# What makes a minibinder suit this isochorismatase-like protein?

The target is a bacterial protein with an isochorismatase-like domain, and the sequence here may be only that one domain of it. The family takes its name from isochorismatase, an enzyme that hydrolyses isochorismate. The binder is a 74-residue minibinder built from helices.

Target sequence: MLSQETNTNMKNKALLIIDIQMFYFPGGSVPLVEPEAAAMNASKILEYARNNNMLVIHIKHDSKAGSDIHSLVSPVEGEKIITKKEANSFNGTDLLDYLKGNNITELIITGMQTHMCVEAATRAAYDLGFKCTVIEDACATRDLKFKDKTIEAMDVHYSTLSALNRTYATIKTTEEFLNKL

Starting binder sequence: MNEFERRIRENSDDARLAEVVMLIIYKILALHMRGRPADKEEAARLRPILERALERLGPENRAHAEAVMAKYLN

This is the structural model for those sequences.
């Protein structure tokens, strides 16, 4: 009954997991603030996507060290892995062709860093005509510096999400996403 | 042969061995979170691999790995 309507809604949606890689975790070259909490939430979104036959795409930033995708979101056979060299996941990759070839019109976005690759992909996807949902607590970032100013990770995170909100994406928590379906 | 076992055998560098150890710890966490019988069985197969790799780690990396295990794995 509800499963038929839910299945129809899932066939045009894809989960995009951006750069959840070991270099962003403690002991890596670019440790983020609370990256494990974000990855655990991304793992819950991933399990949901798998259980509902939602297309799953792993974006992997090309890196010399710590490049492994974090085990909390390990790809399985049949899931697409796209390696990129730029912040924008669409630049220099087959992401757009893959999404179009699978009739995708909506993206569920998780990953790292909130202000960089997540922001870039979200904005690019919107400009390309996709409807975007960003899962706020499945994204993480770090403190930034600009000249003599330090911007704390929480402010970086929510400033980015505030800029994306409504115009580019719907912003949801993991709980809001899982309970609305 | 498990892919983690291969990577452990191939890596003589402490930093790279530590990366593999952390991947195993978080894989066990992911399997526990899902909690299906096959997942529990896979997690059990990974434990001896993890313990053997921990014995090879230098003290700082081993201490970090054990702290993460204490936090997330019972």
């Amino acid at each position: 009954m509800l499963s038929q309507e839910t299945n129809t809604n899932m066939k045009n949606k894809a989960l995009l997991i951006i750069d959840i890689q070991m270099f962003y975790f403690p002991g890596g070259s670019v440790p983020l603030v609370e990256p494990e909490a974000a990855a655990m939430n991304a793992s819950k979104i991933l399990e949901y996507a798998r259980n509902n036959n939602m297309l799953v795409i792993h974006i992997k930033h090309d890196s010399k060290a710590g490049s492994d995708i974090h085990s909390l979101v390990s790809p399985v056979e049949g899931e697409k892995i796209i390696t990129k060299k730029e912040a924008n996941s669409f630049n220099g990759t087959d992401l757009l062709d893959y999404l179009k070839g699978n009739n995708i019109t909506e993206l569920i976005i998780t990953g790292m860093q909130t202000h960089m690759c997540v922001e870039a992909a979200t904005r690019a996807a919107y400009d390309l005509g996709f409807k975007c949902t960003v899962i706020e607590d499945a994204c993480a970032t770090r403190d930034l510096k600009f000249k003599d100013k330090t911007i704390e990770a929480m402010d970086v995170h929510y400033s980015t999400l505030s800029a994306l909100n409504r115009t580019y994406a719907t912003i949801k928590t993991t709980e809001e996403f899982l309970n609305k379906l | 042969m498990n892919e983690f076992e291969r990577r452990i055998r191939e890596n003589s560098d402490d930093a790279r061995l530590a990366e593999v150890v952390m991947l195993i710890i978080y894989k066990i966490l992911a399997l526990h979170m899902r909690g299906r019988p096959a997942d529990k069985e896979e997690a059990a197969r990974l434990r001896p691999i993890l313990e053997r790799a921990l014995e090879r780690l230098g003290p700082e990396n081993r201490a970090h790995a054990e702290a993460v295990m204490a936090k997330y794995l019972n």

The site combines helix and loop. Helices supply the target's M22, E36, M40, S43, K44, E47 and R50, while loops supply P26, G27, G66, D68, I69, H70, S71 and L72. That gives a binder greasy patches around M22, M40 and L72, acidic spots at E36, E47 and D68, and exposed loop backbone near I69 and S71.

The starting binder covers most of this with its second helix. Its L23 sits against the target's M22 and D68, Y26 against E36, H70 and L72, L29 against M40 and L72, and M33 against M40 and K44. A30 touches L72. The binder's R34 and R36 form salt bridges with E47, and R7 forms one with D68. From helix 4, Y72 rests on E36 and M40. One awkward feature is the binder's E19, which lies near D68 with the same negative charge.

All the structures here, and all the effects on binding, are computed by a prediction model; none has been measured at the bench. Each round changes the best design so far, and a mutation is carried forward only if the prediction improves.

## Round 1: R to L at position 34

This mutation is predicted to make a far weaker binder, so R34 stays. In the starting design, the binder's R34 lies along the target's E47 and forms a salt bridge with it, despite having the positively charged R50 nearby. Leucine keeps some bulk but has no charge to offer E47. That loss probably matters, since the model no longer finds a docked arrangement it trusts.

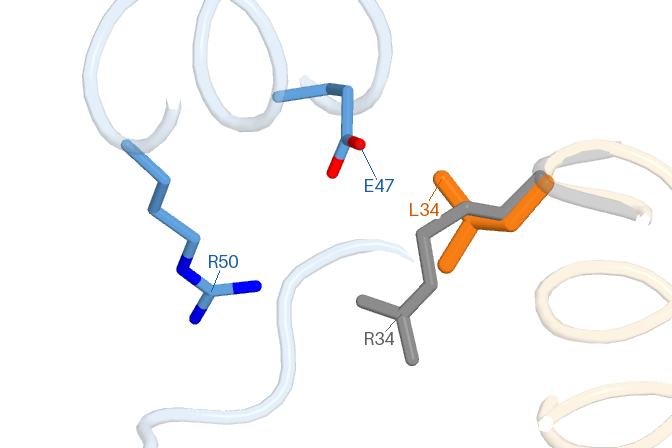
Close-up of R to L at position 34, laid onto the earlier design's pose, with the old side chain in gray, the new one in orange and the target's E47 and R50 in blue. Dashes in these pictures mark polar contacts in a single prediction; a bond that most other predictions lack is treated as absent in the text.

## Round 2: L to E at position 23

Predicted binding is far weaker, and the best design so far is still the starting one. The binder's L23 packs against the target's M22 and D68, and its backbone hydrogen-bonds to S71. Glutamate puts a negative charge where the neighbor is the equally negative D68. Repulsion is a likely reason that the docked arrangement becomes uncertain.

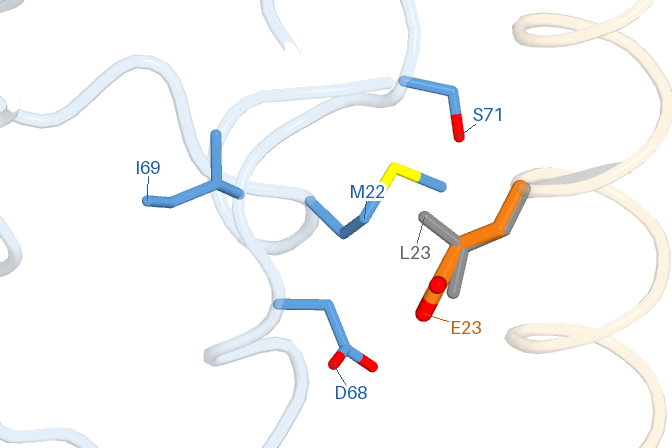
Close-up of L to E at position 23, laid onto the earlier design's pose, with the target's M22, D68, I69 and S71.

## Round 3: V to R at position 68

The mutation is predicted to destabilize the complex badly, and V68 is kept. This residue is on the binder's helix 4 and has no steady contact with the target, so no obvious interaction is being removed. Arginine is much larger and carries a charge, but the model gives no reliable pose in which to see what it does. The contacts leave this result unexplained.

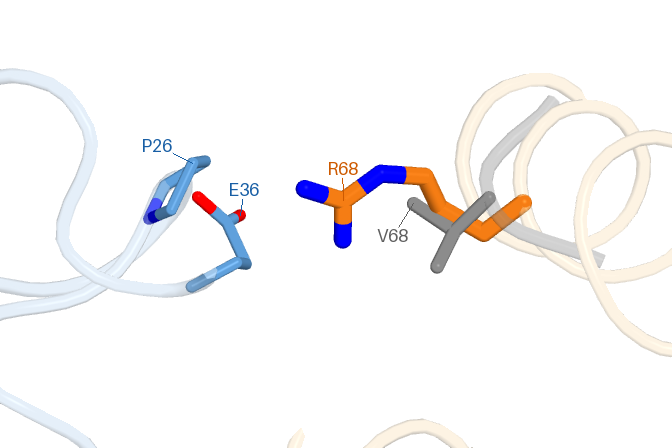
Close-up of V to R at position 68, laid onto the earlier design's pose, with the target's P26 and E36.

## Round 4: Y to T at position 26

The predicted effect is strongly negative, so the tyrosine remains. The binder's Y26 is in the middle of helix 2, where it hydrogen-bonds to the target's E36 and packs against E36, H70 and L72. Threonine still has a hydroxyl group, but it is far smaller and has no aromatic ring. The missing bulk probably leaves this part of the site poorly filled, and confidence in the docking is lost.

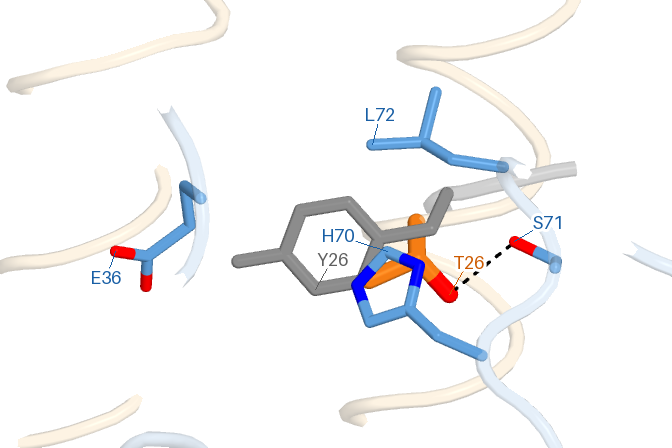
Close-up of Y to T at position 26, with the target's E36, H70, S71 and L72.

## Round 5: Y to D at position 26 and Y to E at position 72

Together, these mutations are predicted to impair binding severely, and neither is kept. Both tyrosines contact the target's E36: Y26 through a hydrogen bond and packing, Y72 through packing that also reaches M40. The replacements remove two aromatic rings and bring two negative charges toward an acidic residue. Either change could plausibly hurt, but the pair was tried together, so the damage can't be divided between them. Again there is no dependable pose.

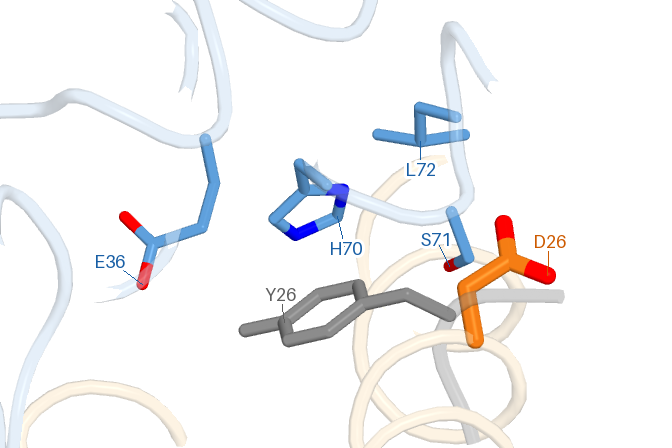
Close-up of Y to D at position 26, with the target's E36, H70, S71 and L72.

## Round 6: L to Q at position 23

This one is expected to be a far stronger binder, and it becomes the best design so far. The binder's Q23 still packs on the target's M22, now touches H70 as well, and keeps its backbone hydrogen bond to S71. Its side chain adds hydrogen bonds to the backbone of I69 and S71 and to the side chain of S71. The likely advantage is a polar group without a charge: it can serve the loop without setting a negative charge beside D68. Nearby, the binder's E19 also begins to pack on M22.

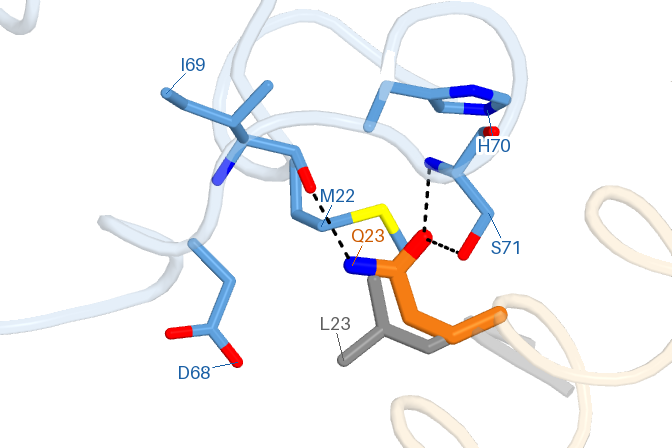
Close-up of L to Q at position 23, with the target's M22, D68, I69, H70 and S71.

## Round 7: V to R at position 68

Now tested alongside Q23, this mutation is predicted to give a weaker binder, though the drop is less drastic than in the starting background. V68 therefore stays. This time the complex holds together in the model, and the binder's R68 forms a salt bridge with the target's E36, where valine had no steady contact. On paper that looks like a gain. The contacts don't show what offsets it, but an added salt bridge evidently doesn't guarantee a better prediction.

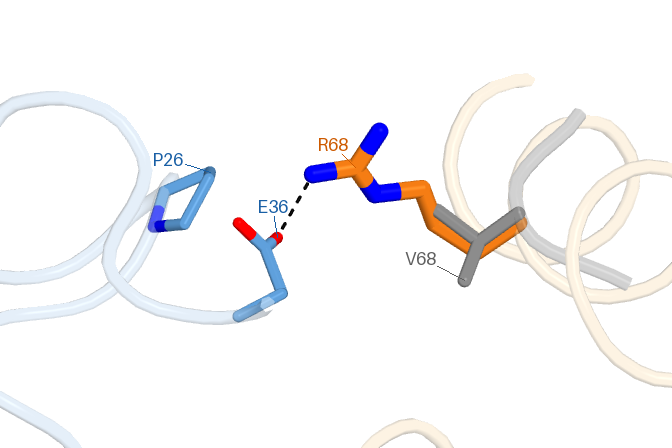
Close-up of V to R at position 68, with the target's P26 and E36.

## Round 8: L to Y at position 29

Predicted binding is much weaker, and L29 is retained. The binder's L29 packs between helix and loop residues of the target, M40 and L72. Tyrosine is larger and brings a polar hydroxyl group to this greasy spot. Its size is a reasonable suspect, although with no trustworthy pose the model can't show where the ring would go.

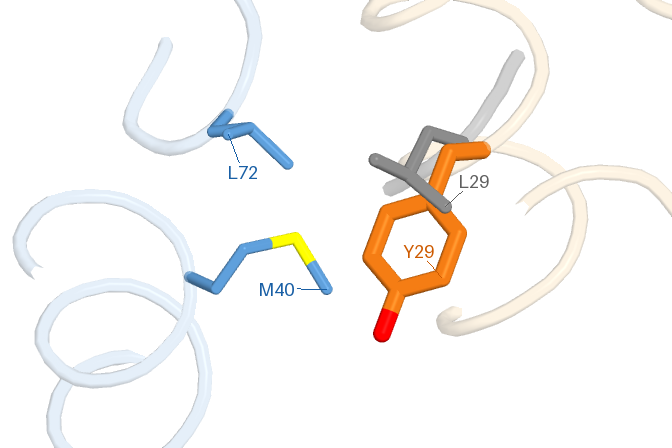
Close-up of L to Y at position 29, with the target's M40 and L72.

## Round 9: E to K at position 19

The mutation is predicted to be strongly destabilizing, so the best design so far keeps E19. This is a surprise on simple charge grounds. The binder's E19 packs on the target's M22 but lies close to D68, a like-charged neighbor, and lysine would replace that repulsion with a possible attraction. Instead, the predicted docking falls apart. The listed contacts offer no clear reason.

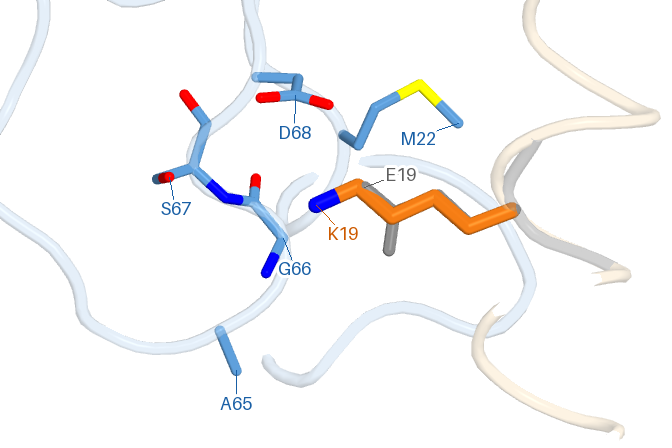
Close-up of E to K at position 19, laid onto the earlier design's pose, with the target's M22, A65, G66, S67 and D68.

## Round 10: M to L at position 22 and A to E at position 44

The pair is predicted to improve binding, and both mutations are carried forward. The binder's residue 22 makes only marginal contact with the target's own M22, before and after the change. Residue 44, on the binder's helix 3, has no steady contact with the target in either version. The interface therefore doesn't explain the gain, and nothing here shows whether one mutation or both are responsible.

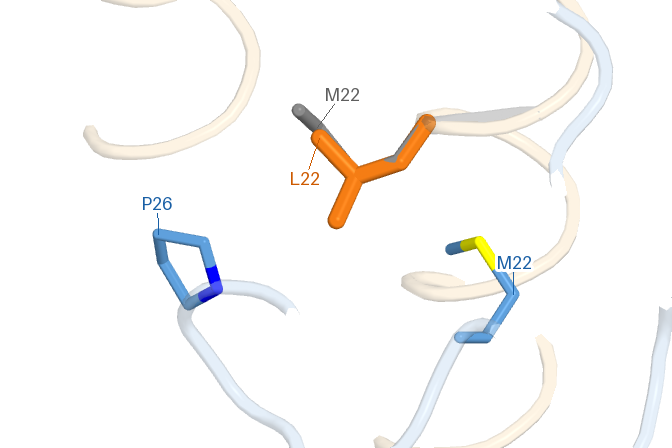
Close-up of M to L at position 22, with the target's M22 and P26.

## Round 11: Q to H at position 23 and R to H at position 34

This combination is expected to be a far weaker binder, and both original residues stay. The docked pose survives, so the contacts can be compared. The binder's H23 still packs on M22 and hydrogen-bonds to D68 and S71, but the side-chain hydrogen bonds to the loop backbone at I69 and S71 are gone. H34 still packs on E47 and gains a hydrogen bond to S43. Fewer links to the loop may be part of the problem, but the two mutations aren't separated.

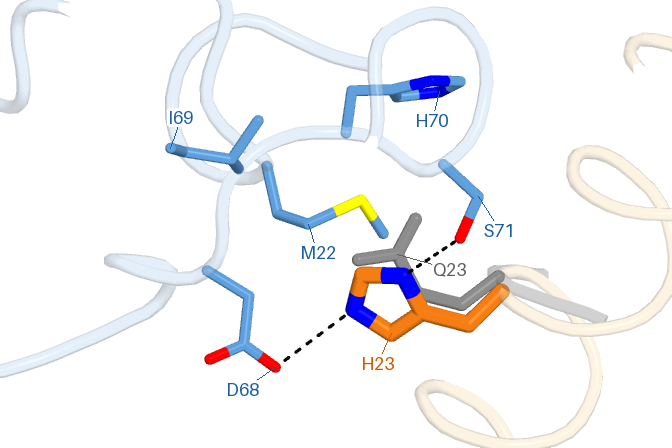
Close-up of Q to H at position 23, with the target's M22, D68, I69, H70 and S71.

## Round 12: K to H at position 27 and A to L at position 30

The predicted effect is roughly neutral, so these mutations are not adopted. The binder's residue 27 only grazes S71 either way, and residue 30 packs on L72 as alanine or leucine. Elsewhere, L22 now packs on the target's M22 and H64 hydrogen-bonds to the backbone of P26, while R34 loses its packing on E47 and Y72 loses its contact with M40. These gains and losses may simply balance out.

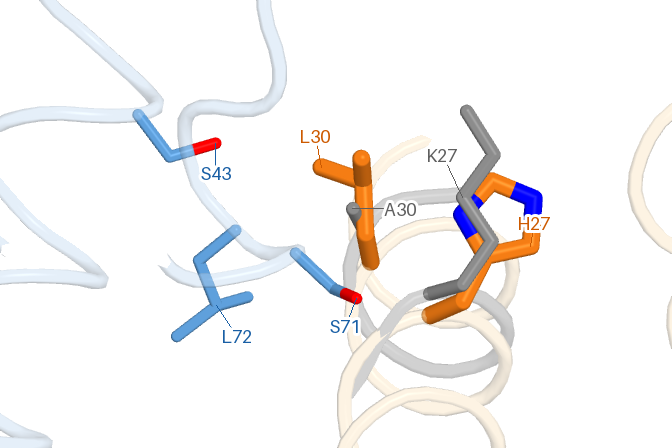
Close-up of A to L at position 30 and K to H at position 27, with the target's S43, S71 and L72.

## Round 13: E to W at position 19 and L to E at position 29

Together these are predicted to impair binding badly, and the best design so far is unchanged. In it, the binder's E19 packs on M22 near D68, while L29 packs on M40 and L72. Tryptophan is a bulky swap at the first position, and glutamate places a charge against two greasy residues at the second. The latter is an easy mismatch to suspect, but the pair can't assign blame, and no reliable pose remains.

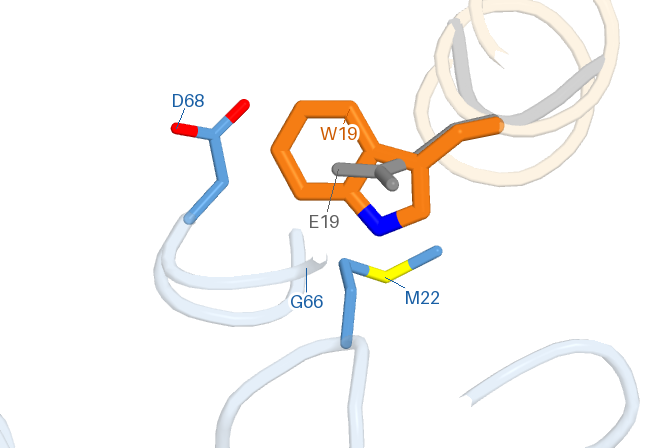
Close-up of E to W at position 19, laid onto the earlier design's pose, with the target's M22, G66 and D68.

## Round 14: L to Y at position 29

With L22 and E44 now in place, this mutation is still predicted to make a far weaker binder. L29 remains. The contacts at stake are the same, the target's M40 and L72, and the model again fails to dock the tyrosine version with confidence. The changed background doesn't rescue it, which fits the idea that the larger, more polar side chain is poorly suited here.

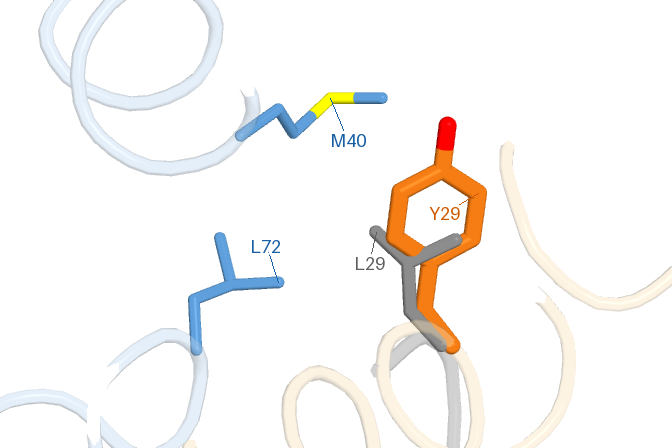
Close-up of L to Y at position 29, laid onto the earlier design's pose, with the target's M40 and L72.

## Round 15: E to M at position 19 and L to I at position 22

Predicted binding is far weaker, and neither mutation is kept. Yet the contacts look respectable: the binder's M19 still packs on the target's M22 and no longer puts a negative charge near D68, while I22 packs on M22 more firmly than L22 does. Nothing in this picture accounts for so large a loss, and the two mutations can't be judged separately.

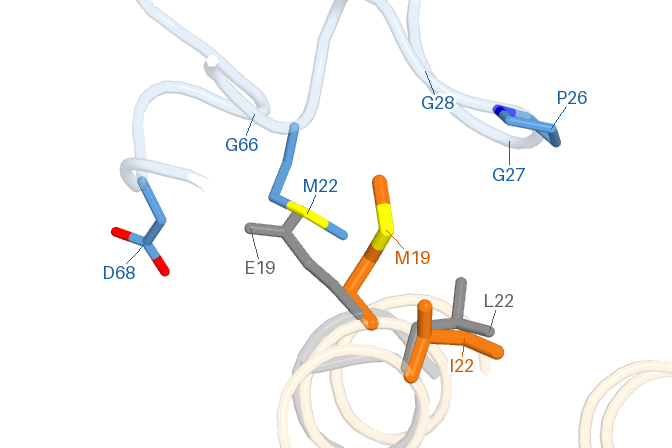
Close-up of E to M at position 19 and L to I at position 22, with the target's M22, P26, G27, G28, G66 and D68.

## Round 16: H to F at position 64

This mutation is predicted to stabilize the complex, and it joins the best design so far. The binder's H64, on helix 4, merely brushes the target's P26, whereas F64 packs on it. A greasy aromatic ring is a natural partner for proline, which probably helps. The binder's L22 also settles onto the target's M22 in this version.

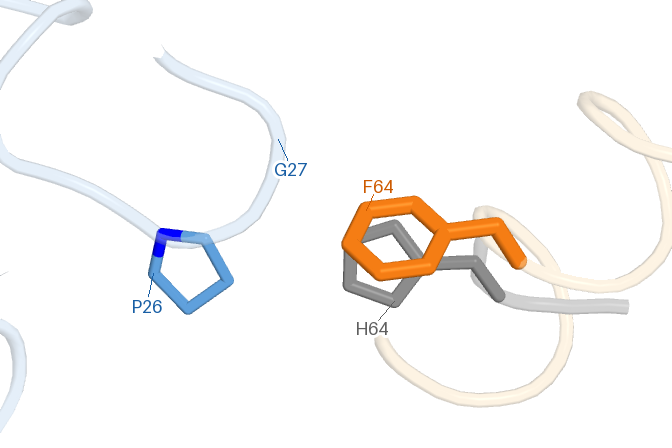
Close-up of H to F at position 64, with the target's P26 and G27.

## Round 17: E to D at position 19 and L to M at position 29

The predicted effect of this pair is strongly negative, so E19 and L29 both stay. On paper the changes are mild: aspartate keeps the negative charge on a shorter side chain, and methionine keeps a greasy one. Still, the model loses its confident docking against M22, M40 and L72. Side-chain length or shape may matter at one or both positions, but the pair doesn't tell us which.

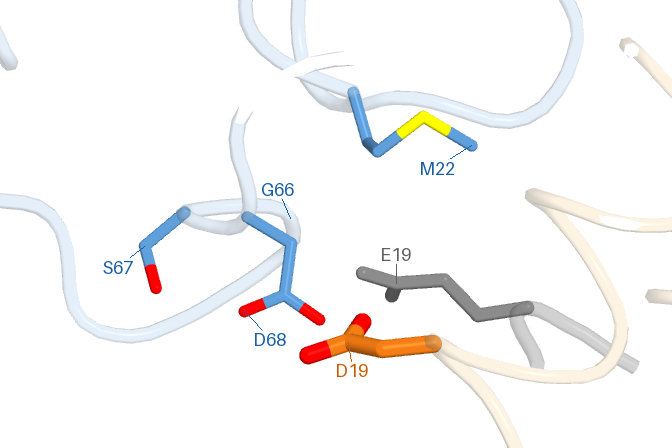
Close-up of E to D at position 19, with the target's M22, G66, S67 and D68.

## Round 18: Y to N at position 72

The mutation is expected to produce a far weaker binder, and Y72 is kept. In the best design so far, the binder's Y72 packs on the target's E36 from helix 4. Asparagine is polar, smaller and has no ring, so it probably can't replace that packing. The docked arrangement is no longer predicted with confidence.

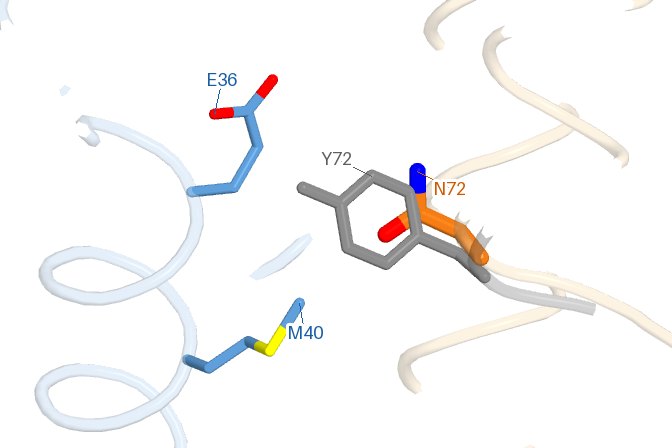
Close-up of Y to N at position 72, with the target's E36 and M40.

## The best design overall

The best design is the one from round 16. It carries L22, Q23, E44 and F64, and is predicted to bind far more strongly than the starting binder.

Final binder sequence: MNEFERRIRENSDDARLAEVVLQIIYKILALHMRGRPADKEEAERLRPILERALERLGPENRAFAEAVMAKYLN

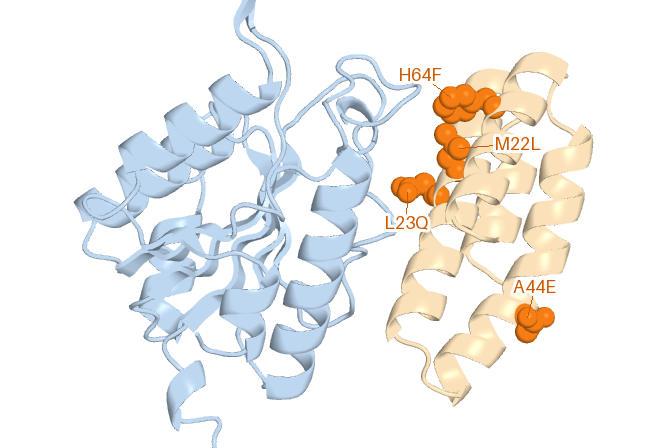
The whole final complex, with the target in pale blue, the binder in pale orange and the side chains that differ from the start as orange spheres.

## What this target wants from a binder

The predictions favor a second helix that matches the site residue by residue. At position 23, facing the target's M22 and the loop from D68 to S71, they favor a neutral polar side chain that can hydrogen-bond to the loop backbone. Glutamine does this well, glutamate does badly, and histidine fares poorly in a pair with another change.

Position 26 favors a large aromatic residue that can both pack and hydrogen-bond near E36, H70 and L72. Position 72 also favors tyrosine against E36. Small or acidic replacements are best avoided at both, though the acidic ones were only tried together.

Position 29 favors leucine against M40 and L72. Tyrosine fails there in two backgrounds; glutamate and methionine also fail, but only alongside changes at position 19. Position 34 favors arginine facing E47, as losing the charge to leucine is costly. The salt bridges from R7 to D68 and from R36 to E47 look sensible, but neither arginine was varied.

At the edge of the site, position 64 favors phenylalanine against P26. Leucine at 22 and glutamate at 44 are worth keeping as a pair, without claiming to know which helps.

Two positions call for caution. Glutamate at 19 looks wrong beside D68, yet every design that replaces it is predicted to be much worse, with lysine the only replacement tested alone. Arginine at 68 is unfavorable even when it reaches E36. The predictions therefore favor keeping what already fits and adding neutral polar or greasy contacts where the target offers a clear partner, rather than pursuing every possible charge pair.